Interviewer: The target is a bacterial SDR family NAD(P)-dependent oxidoreductase: MRFEGKLALVTGGRSGIGKAVADRLRDEGARVFTAQRGDDLDHESISADLADPDAPAQVVSRVIEAGGRLDVLVNNAGVCGRPASRR

The starting nanobody, numbered sequentially along its chain, is: QVQLVESGGGLVQAGGSLRLSCAASESIFSSNLIGWFRQAPGPEREFVATISTGGGSTYYRNSVKGRFTISRDNAKNTVYLQMNNMKPEDTAVYYCAAINLDGVLTLNPLQYWGQGTQVTVSS

Predicted starting complex, target first:
């Protein structure tokens, strides 16, 4: 499988385009986490308020702690952790 | 080319303290989540802690919470790991890494690693 042994995170992966991406990555052999408010019964999930500009860093760190790696990051739900705007 | 360099490792007795430093290139330091990982004998590196580029967001593995503190000095492009109340199980090679969060799709976000610094905790 194309992503066998890989670990992916899809933000906003519970529904819509994010779910399609998460499902395809899993079908290709990846271990997939999704991150959004609320649970995702189809994937391993992290509950996070993605409107919070610090959430991407927290979610990515939690995924790396849980899975030991991160090979694919899909930022479907919006803001990546752009750093320089907060001092 | 070398983009991350760890230093400050050494031998410490259980209960002691060490501070590790990760000097980064300006480009890596300014645009990435920076983290510490460690590897005892075994196949995979273990997550320890991360700090966001702005310094406002930190995250720690459970086993080091309250003992380790990650921080940054923007004038020196350096991230620190202060390790207190150290235990023999903290013995490992410690690596600094940069994690790229930019863009809609990032392949291999854990692309940049330092060479590592040995930490040994004697009992």
């Amino acid at each position: 499988m194309r992503f066998e042994g890989k670990l992916a995170l899809v933000t906003g992966g519970r529904s819509g385009i994010g779910k399609a991406v998460a499902d395809r990555l899993r079908d290709e052999g990846a271990r997939v986490f999704t991150a959004q408010r609320g649970d995702d019964l189809d994937h391993e999930s992290i509950s996070a308020d993605l409107a919070d500009p610090d959430a991407p860093a927290q979610v990515v760190s939690r995924v790396i702690e849980a899975g030991g790696r991160l090979d694919v990051l899909v930022n479907n739900a919006g803001v990546c952790g752009r750093p320089a705007s907060r001092r | 080319q070398v983009q991350l360099v760890e230093s400050g490792g050494g031998l410490v007795q259980a209960g002691g303290s060490l501070r590790l430093s990760c000097a980064a290139s300006e480009s890596i330091f300014s645009s990435n989540l920076i983290g510490w990982f460690r590897q005892a004998p075994g196949p995979e590196r273990e997550f320890v802690a991360t700090i966001s580029t702005g310094g406002g967001s930190t995250y720690y593995r459970n086993s080091v919470k309250g003992r380790f503190t990650i921080s940054r000095d923007n004038a020196k492009n350096t991230v620190y790991l202060q390790m207190n109340n150290m235990k023999p199980e903290d013995t490992a090679v410690y690596y600094c890494a940069a994690i790229n969060l930019d863009g809609v799709l990032t392949l291999n976000p854990l692309q940049y690693w330092g060479q590592g610094t040995q930490v040994t905790v004697s009992s």

Designer: All structures and binding changes here are computed predictions, unconfirmed by measurement.

Interviewer: The binder's Ser30 in CDR1 has no steady contact, while Tyr59 in CDR2 lies against target Ser61, Arg62 and Glu65 and hydrogen-bonds to Glu65. Tell me if S30H/Y59S compromises binding.

Designer: Yes, severely, in the prediction, and no reliable pose emerges. Serine is probably too short to cover the helix as tyrosine does, though His30 may contribute.

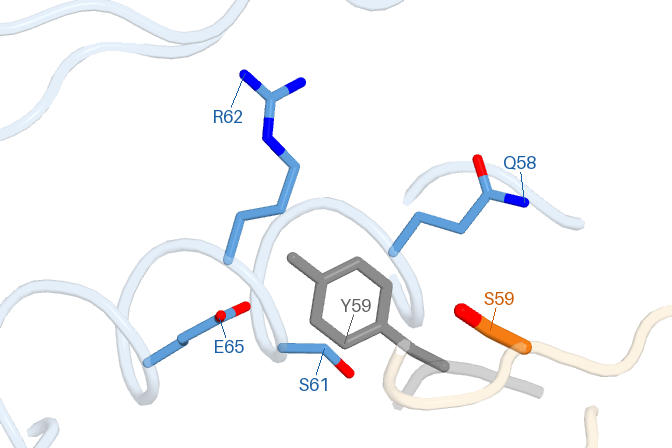
Y59S near target Gln58, Ser61, Arg62 and Glu65, with the old side chain gray, the new one orange and the target blue. Only one of the repeated predictions is pictured each time, with dashes for its possible hydrogen bonds; the text goes by what most predictions agree on, which may be fewer bonds.

Interviewer: In CDR3, Asp102 has no steady contact, and Thr106 pairs backbone to backbone with target Leu73. What consequence does D102Q/T106Y have?

Designer: Predicted binding becomes weaker. Gln102 finds no partner, while Tyr106 keeps the pairing and adds contact with Leu73. The ring may be too bulky, but the contacts don't explain the loss.

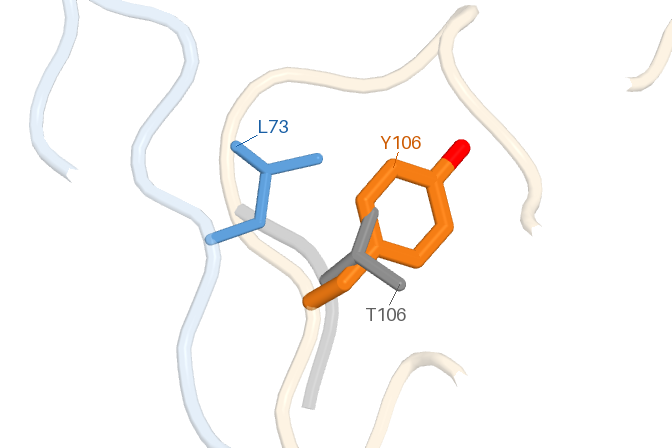
T106Y beside target Leu73.

Interviewer: Would ordering D102G/T106V, at those same positions, give me a better binder?

Designer: Yes, a better one is predicted, and it becomes the baseline. Gly102 grazes target Asn75, and Val106 keeps the pairing while resting against Leu73. Valine suits a strand and a nonpolar neighbor, and glycine may ease the loop's turn; either could be responsible.

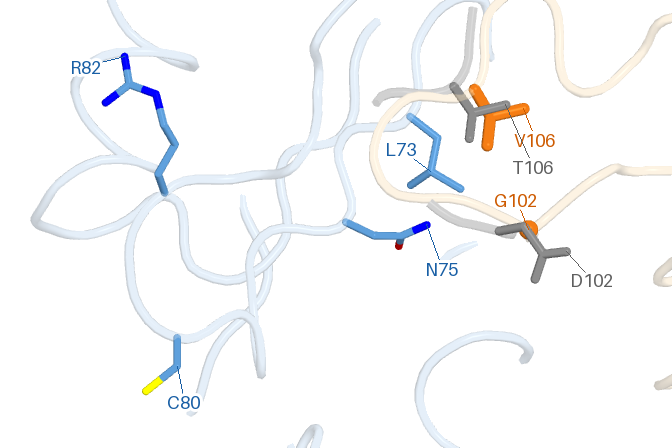
D102G and T106V with target Leu73, Asn75, Cys80 and Arg82.

Interviewer: Tyr59 now also touches target Gln58, and the binder's Gly103 hydrogen-bonds through its backbone to target Asn75. Categorise Y59Q/G103Q: affinity-enhancing, affinity-reducing or affinity-neutral.

Designer: Strongly affinity-reducing, as modelled, with no dependable pose. Glutamine lacks the ring's broad face at 59, and a side chain at 103 might strain the loop.

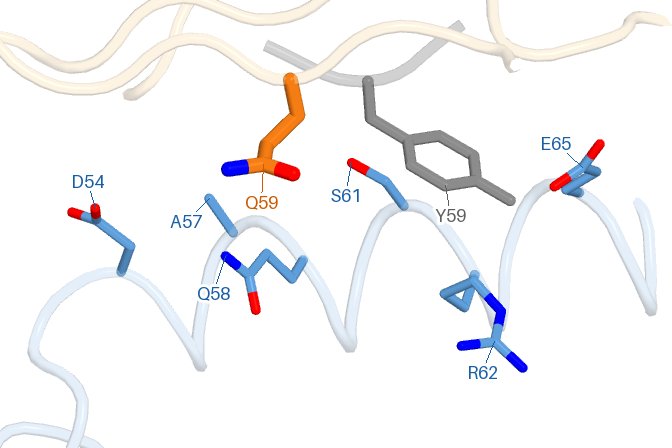
Y59Q near target Gln58, Ser61, Arg62 and Glu65.

Interviewer: In CDR3, Leu101 touches target Ala57 and Val60, with a backbone hydrogen bond to Asn75. Leu110 touches target Ile64 and Arg69. Tell me if L101I/L110I compromises binding.

Designer: It doesn't; it is predicted to strengthen it, so this is the new baseline. Ile101 keeps those contacts and adds Pro56 and Leu73. Ile110 retains only Ile64, and the binder's Arg61 meets target Glu65. Isoleucine at 101 may fit better between helix and strand, though neither replacement is isolated.

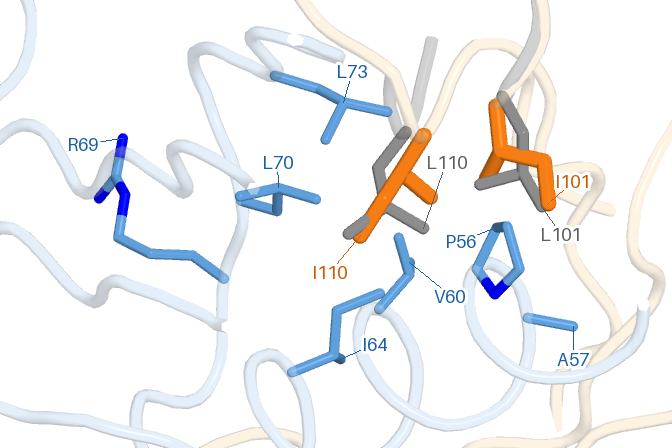
L101I and L110I with target Pro56, Ala57, Val60, Ile64, Arg69 and Leu73.

Interviewer: Neither Phe29 in CDR1 nor Gly102 touches the target steadily. What consequence does F29Y/G102S have?

Designer: Essentially none is predicted, so the baseline stays. Tyr29 remains out of contact and Ser102 only brushes target Asn75, suggesting that glycine isn't essential there.

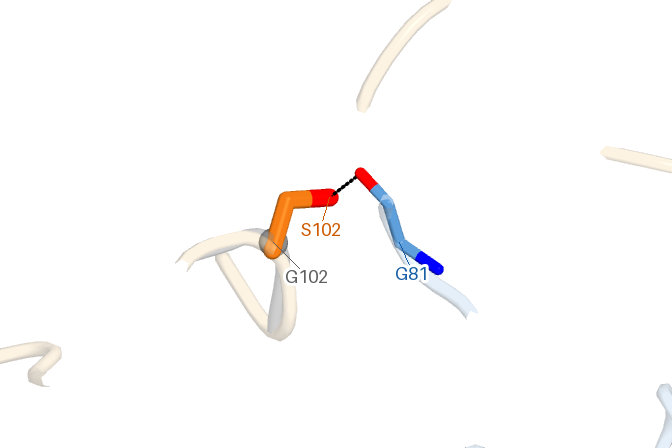
G102S near target Gly81.

Interviewer: Leu33 in CDR1 rests on target Ala57, and Leu107 in CDR3 on target Val72. Would ordering L33F/L107Y give me a better binder?

Designer: No, a worse one is expected. Phe33 adds Pro56 and Tyr107 keeps Val72, but the binder's Ile101 loses Ala57 and its Arg61 loses Glu65. The larger rings may nudge neighbors out of place.

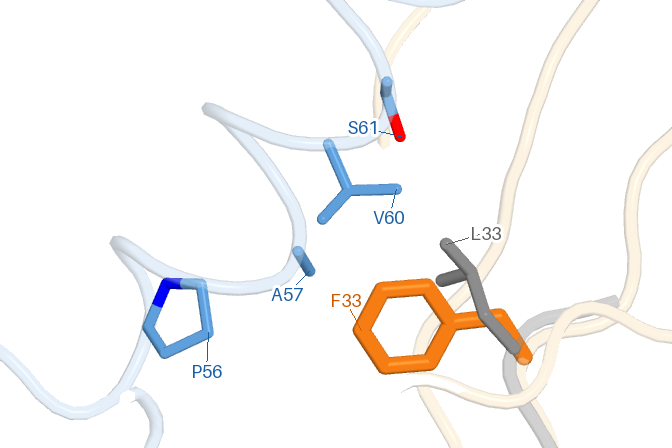
L33F with target Pro56, Ala57, Val60 and Ser61.

Interviewer: Ser52 in CDR2 skims target Ala57, and Leu107 still sits on Val72. Categorise S52P/L107P.

Designer: Affinity-neutral, by prediction. Pro52 still skims Ala57, while Pro107 leaves Val72 and just grazes target Asp71. The binder's Ser57 rearranges its hydrogen bonds, gaining target Asp54. Either that compensates or the Val72 contact matters little.

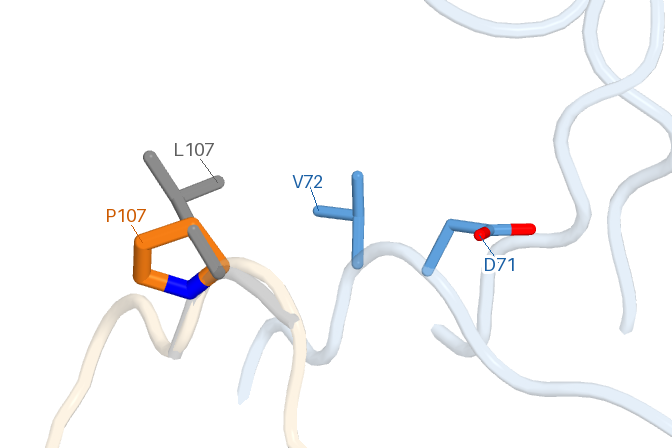
L107P beside target Asp71 and Val72.

Interviewer: The binder's Val106 leans on and pairs with target Leu73, and its Asn108 pairs backbones with target Asp71. Tell me if V106T/N108S compromises binding.

Designer: No, predicted binding is intact. Both backbone pairings survive, although Thr106 gives up the packing on Leu73. That hints that valine alone doesn't account for the earlier gain.

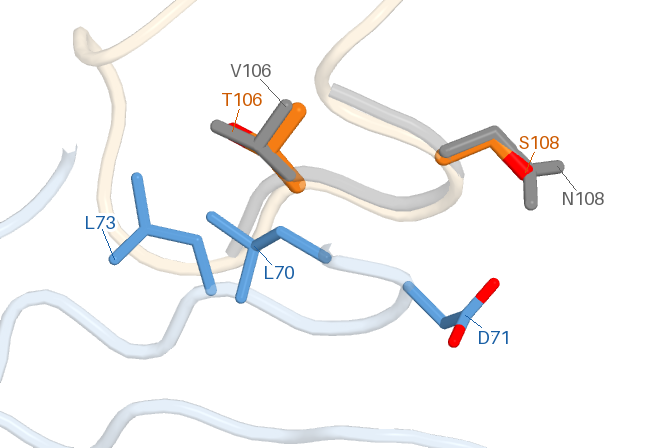
V106T and N108S with target Leu70, Asp71 and Leu73.

Interviewer: The binder's Val104 pairs backbones with target Asn75, and Leu107 touches Val72. What consequence does V104N/L107P have?

Designer: Computed binding is about unchanged. Asn104 keeps the pairing, which needs no particular side chain. Pro107 again leaves Val72, but the binder's Pro109 picks it up.

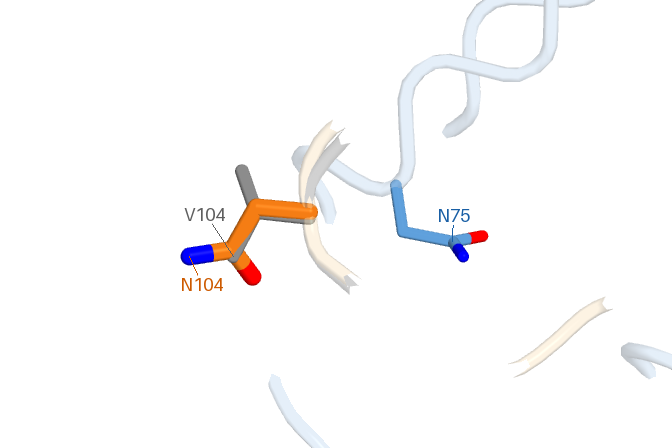
V104N beside target Asn75.

Interviewer: Tyr59 spans the target helix from Gln58 to Glu65, and Val106 pairs with Leu73. Would ordering Y59N/V106P give me a better binder?

Designer: No, a far worse one is predicted, without a trustworthy pose. Asparagine offers much less surface than tyrosine, and proline lacks the backbone NH used in strand pairing. Both could hurt.

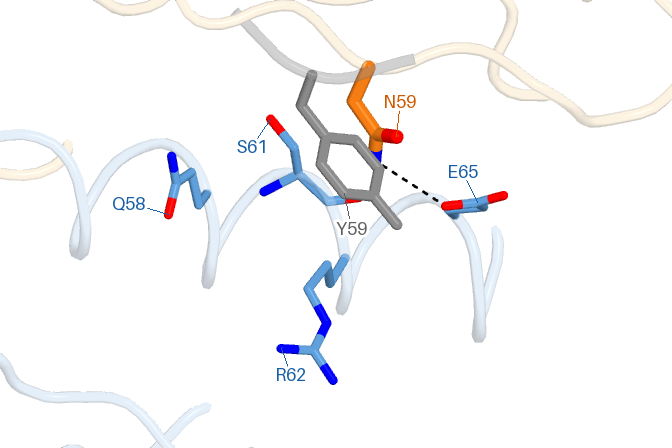
Y59N near target Gln58, Ser61, Arg62 and Glu65.

Interviewer: The binder's Ile101 contacts target Pro56, Ala57, Val60 and Leu73, and its Pro109 lies on target Leu70 and Asp71. Categorise I101T/P109T.

Designer: Affinity-reducing, in the model. Thr101 keeps its bond to Asn75 but loses Pro56 and Ala57. Thr109 stays on Leu70 and hydrogen-bonds to Asp71's backbone. I suspect the smaller, polar threonine underfills the nonpolar patch at 101.

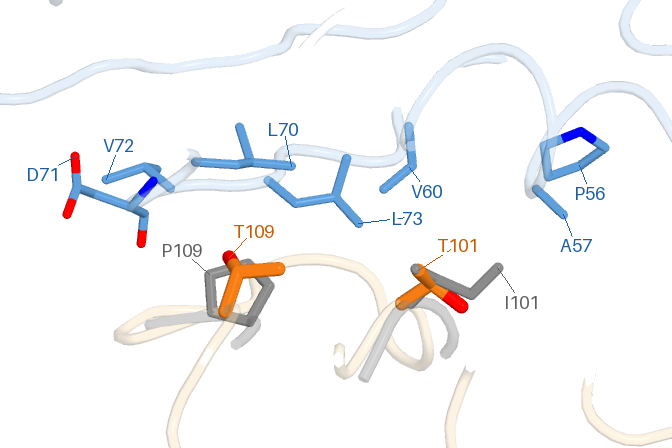
I101T and P109T with target Pro56, Ala57, Val60, Leu70, Asp71 and Leu73.

Interviewer: Gly56 in CDR2 brushes target Asp54, and Leu105 in CDR3 lightly touches target Val72, Leu73 and Val74. Tell me if G56Y/L105F compromises binding.

Designer: No, it is predicted to hold about level. Tyr56 makes no steady contact. Phe105 settles on Val72 and Val74, but the binder's Leu107 loses Val72, so the changes may cancel.

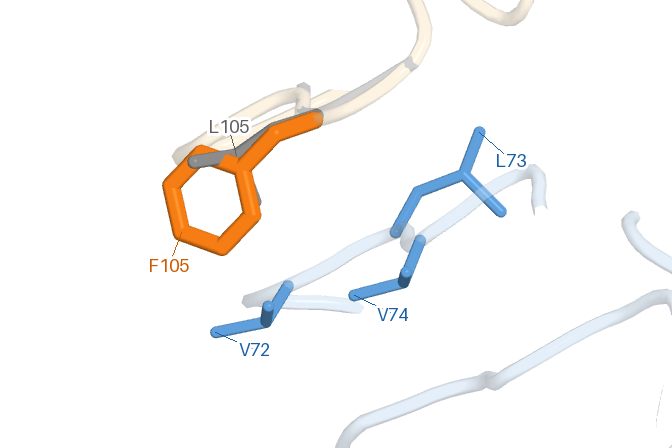
L105F with target Val72, Leu73 and Val74.

Interviewer: Tyr59 covers the helix and bonds to Glu65, while Asn108 pairs with Asp71. What consequence does Y59L/N108Y have?

Designer: Predicted binding becomes much weaker. Tyr108 keeps the pairing and adds packing on Asp71, and the binder's Leu33 gains Val60. But Leu59 holds only Ser61 and Arg62. The binder's Ser57 and Thr58 lose their bonds to target Gln58, and its Phe47 leaves Ser61. Tyrosine at 59 seems to steady that whole region.

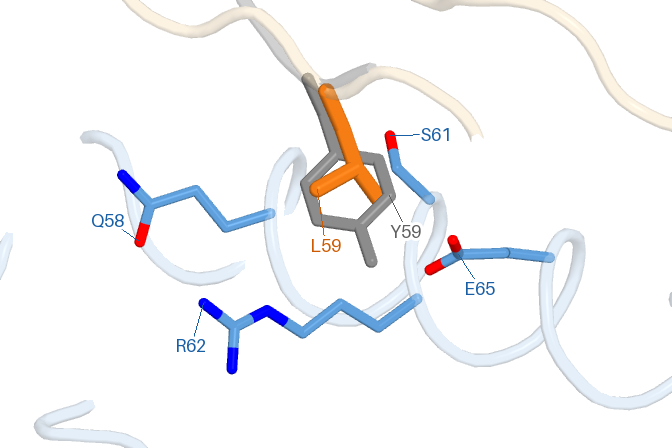
Y59L with target Gln58, Ser61, Arg62 and Glu65.

Interviewer: Val104 pairs with Asn75, and Pro109 touches Leu70 and Asp71. Would ordering V104A/P109A give me a better binder?

Designer: No, an equivalent one is expected. Ala104 keeps its pairing. Ala109 leaves Asp71 but stays on Leu70 and adds a backbone bond to it, while the binder's Arg61 loses Glu65. Backbone contact apparently suffices at both positions.

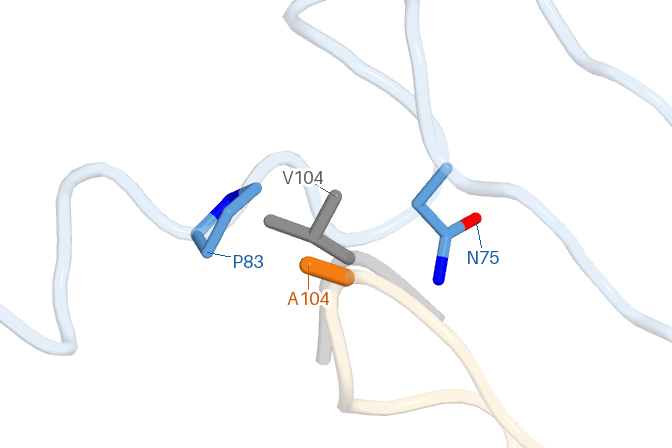
V104A with target Asn75 and Pro83.

Interviewer: With Tyr59 on the helix and Val104 paired to Asn75, categorise Y59N/V104L.

Designer: Sharply affinity-reducing, as computed. Leu104 keeps the pairing, but Asn59 reaches only Gln58 and Ser61. The binder's Ser57 loses its bond to Gln58, and its Arg61 loses Glu65. Since 104 tolerates other replacements, losing tyrosine is the likelier cause.

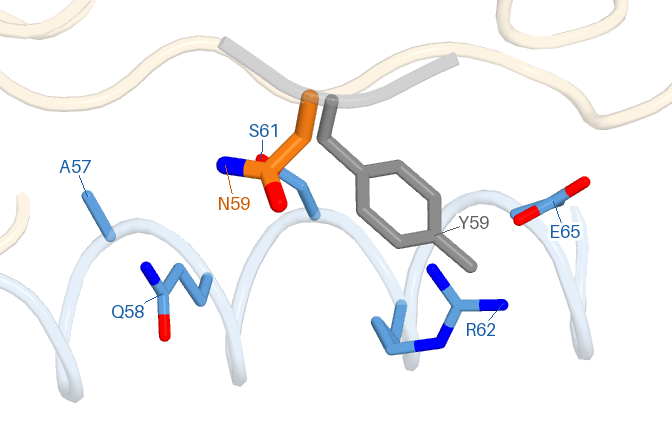
Y59N with target Ala57, Gln58, Ser61, Arg62 and Glu65.

Interviewer: The binder's Thr58 hydrogen-bonds through its backbone to target Gln58, and Leu105 skims Val72 through Val74. Tell me if T58Q/L105I compromises binding.

Designer: No, modelled binding is about the same. The backbone bond persists, and Ile105 only grazes Leu73, so neither side chain appears to carry much.

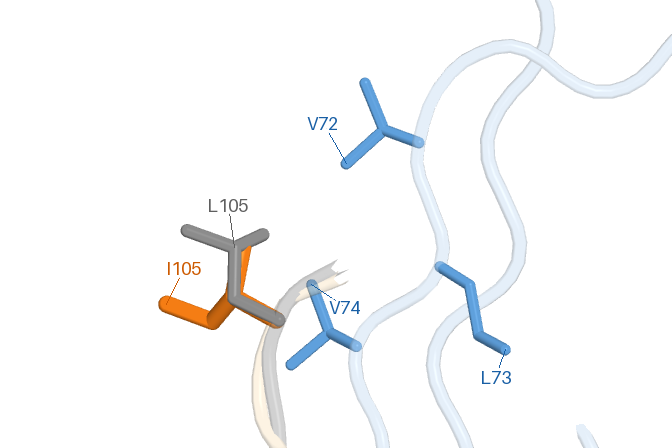
L105I with target Val72, Leu73 and Val74.

Interviewer: Which design is best overall?

Designer: The baseline carrying L101I/D102G/T106V/L110I, predicted to bind far better than the start: QVQLVESGGGLVQAGGSLRLSCAASESIFSSNLIGWFRQAPGPEREFVATISTGGGSTYYRNSVKGRFTISRDNAKNTVYLQMNNMKPEDTAVYYCAAINIGGVLVLNPIQYWGQGTQVTVSS

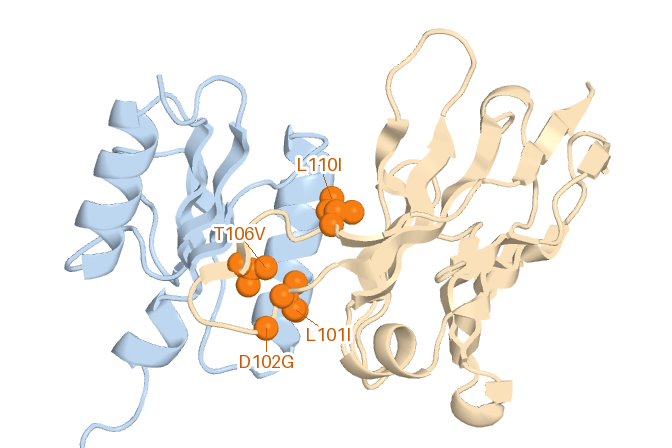
The final complex, with the target pale blue, the binder pale orange and the changed side chains as orange spheres.

Interviewer: What does this target want from a binder?

Designer: The predictions favor covering its helix while pairing with its strand. On the helix, keep the binder's Tyr59, whose ring spans target Gln58 to Glu65 and whose hydroxyl can bond to Glu65. Every design replacing it fares far worse, though each carries a second replacement. The binder's Phe37, Phe47, Ile99 and Ile110 cover target Ile64, and a branched hydrophobic residue at 101, preferably isoleucine, fits against Pro56, Ala57, Val60 and Leu73.

Along the strand and adjoining loop, binder positions 104, 106 and 108 pair backbones with target Asn75, Leu73 and Asp71. Side chains are fairly flexible at 104 and 105, while the favored designs have glycine or serine at 102 and valine or threonine at 106. The predictions argue against proline or tyrosine at 106, threonine at 101, and larger rings at 33 and 107 together, although those all come from paired replacements.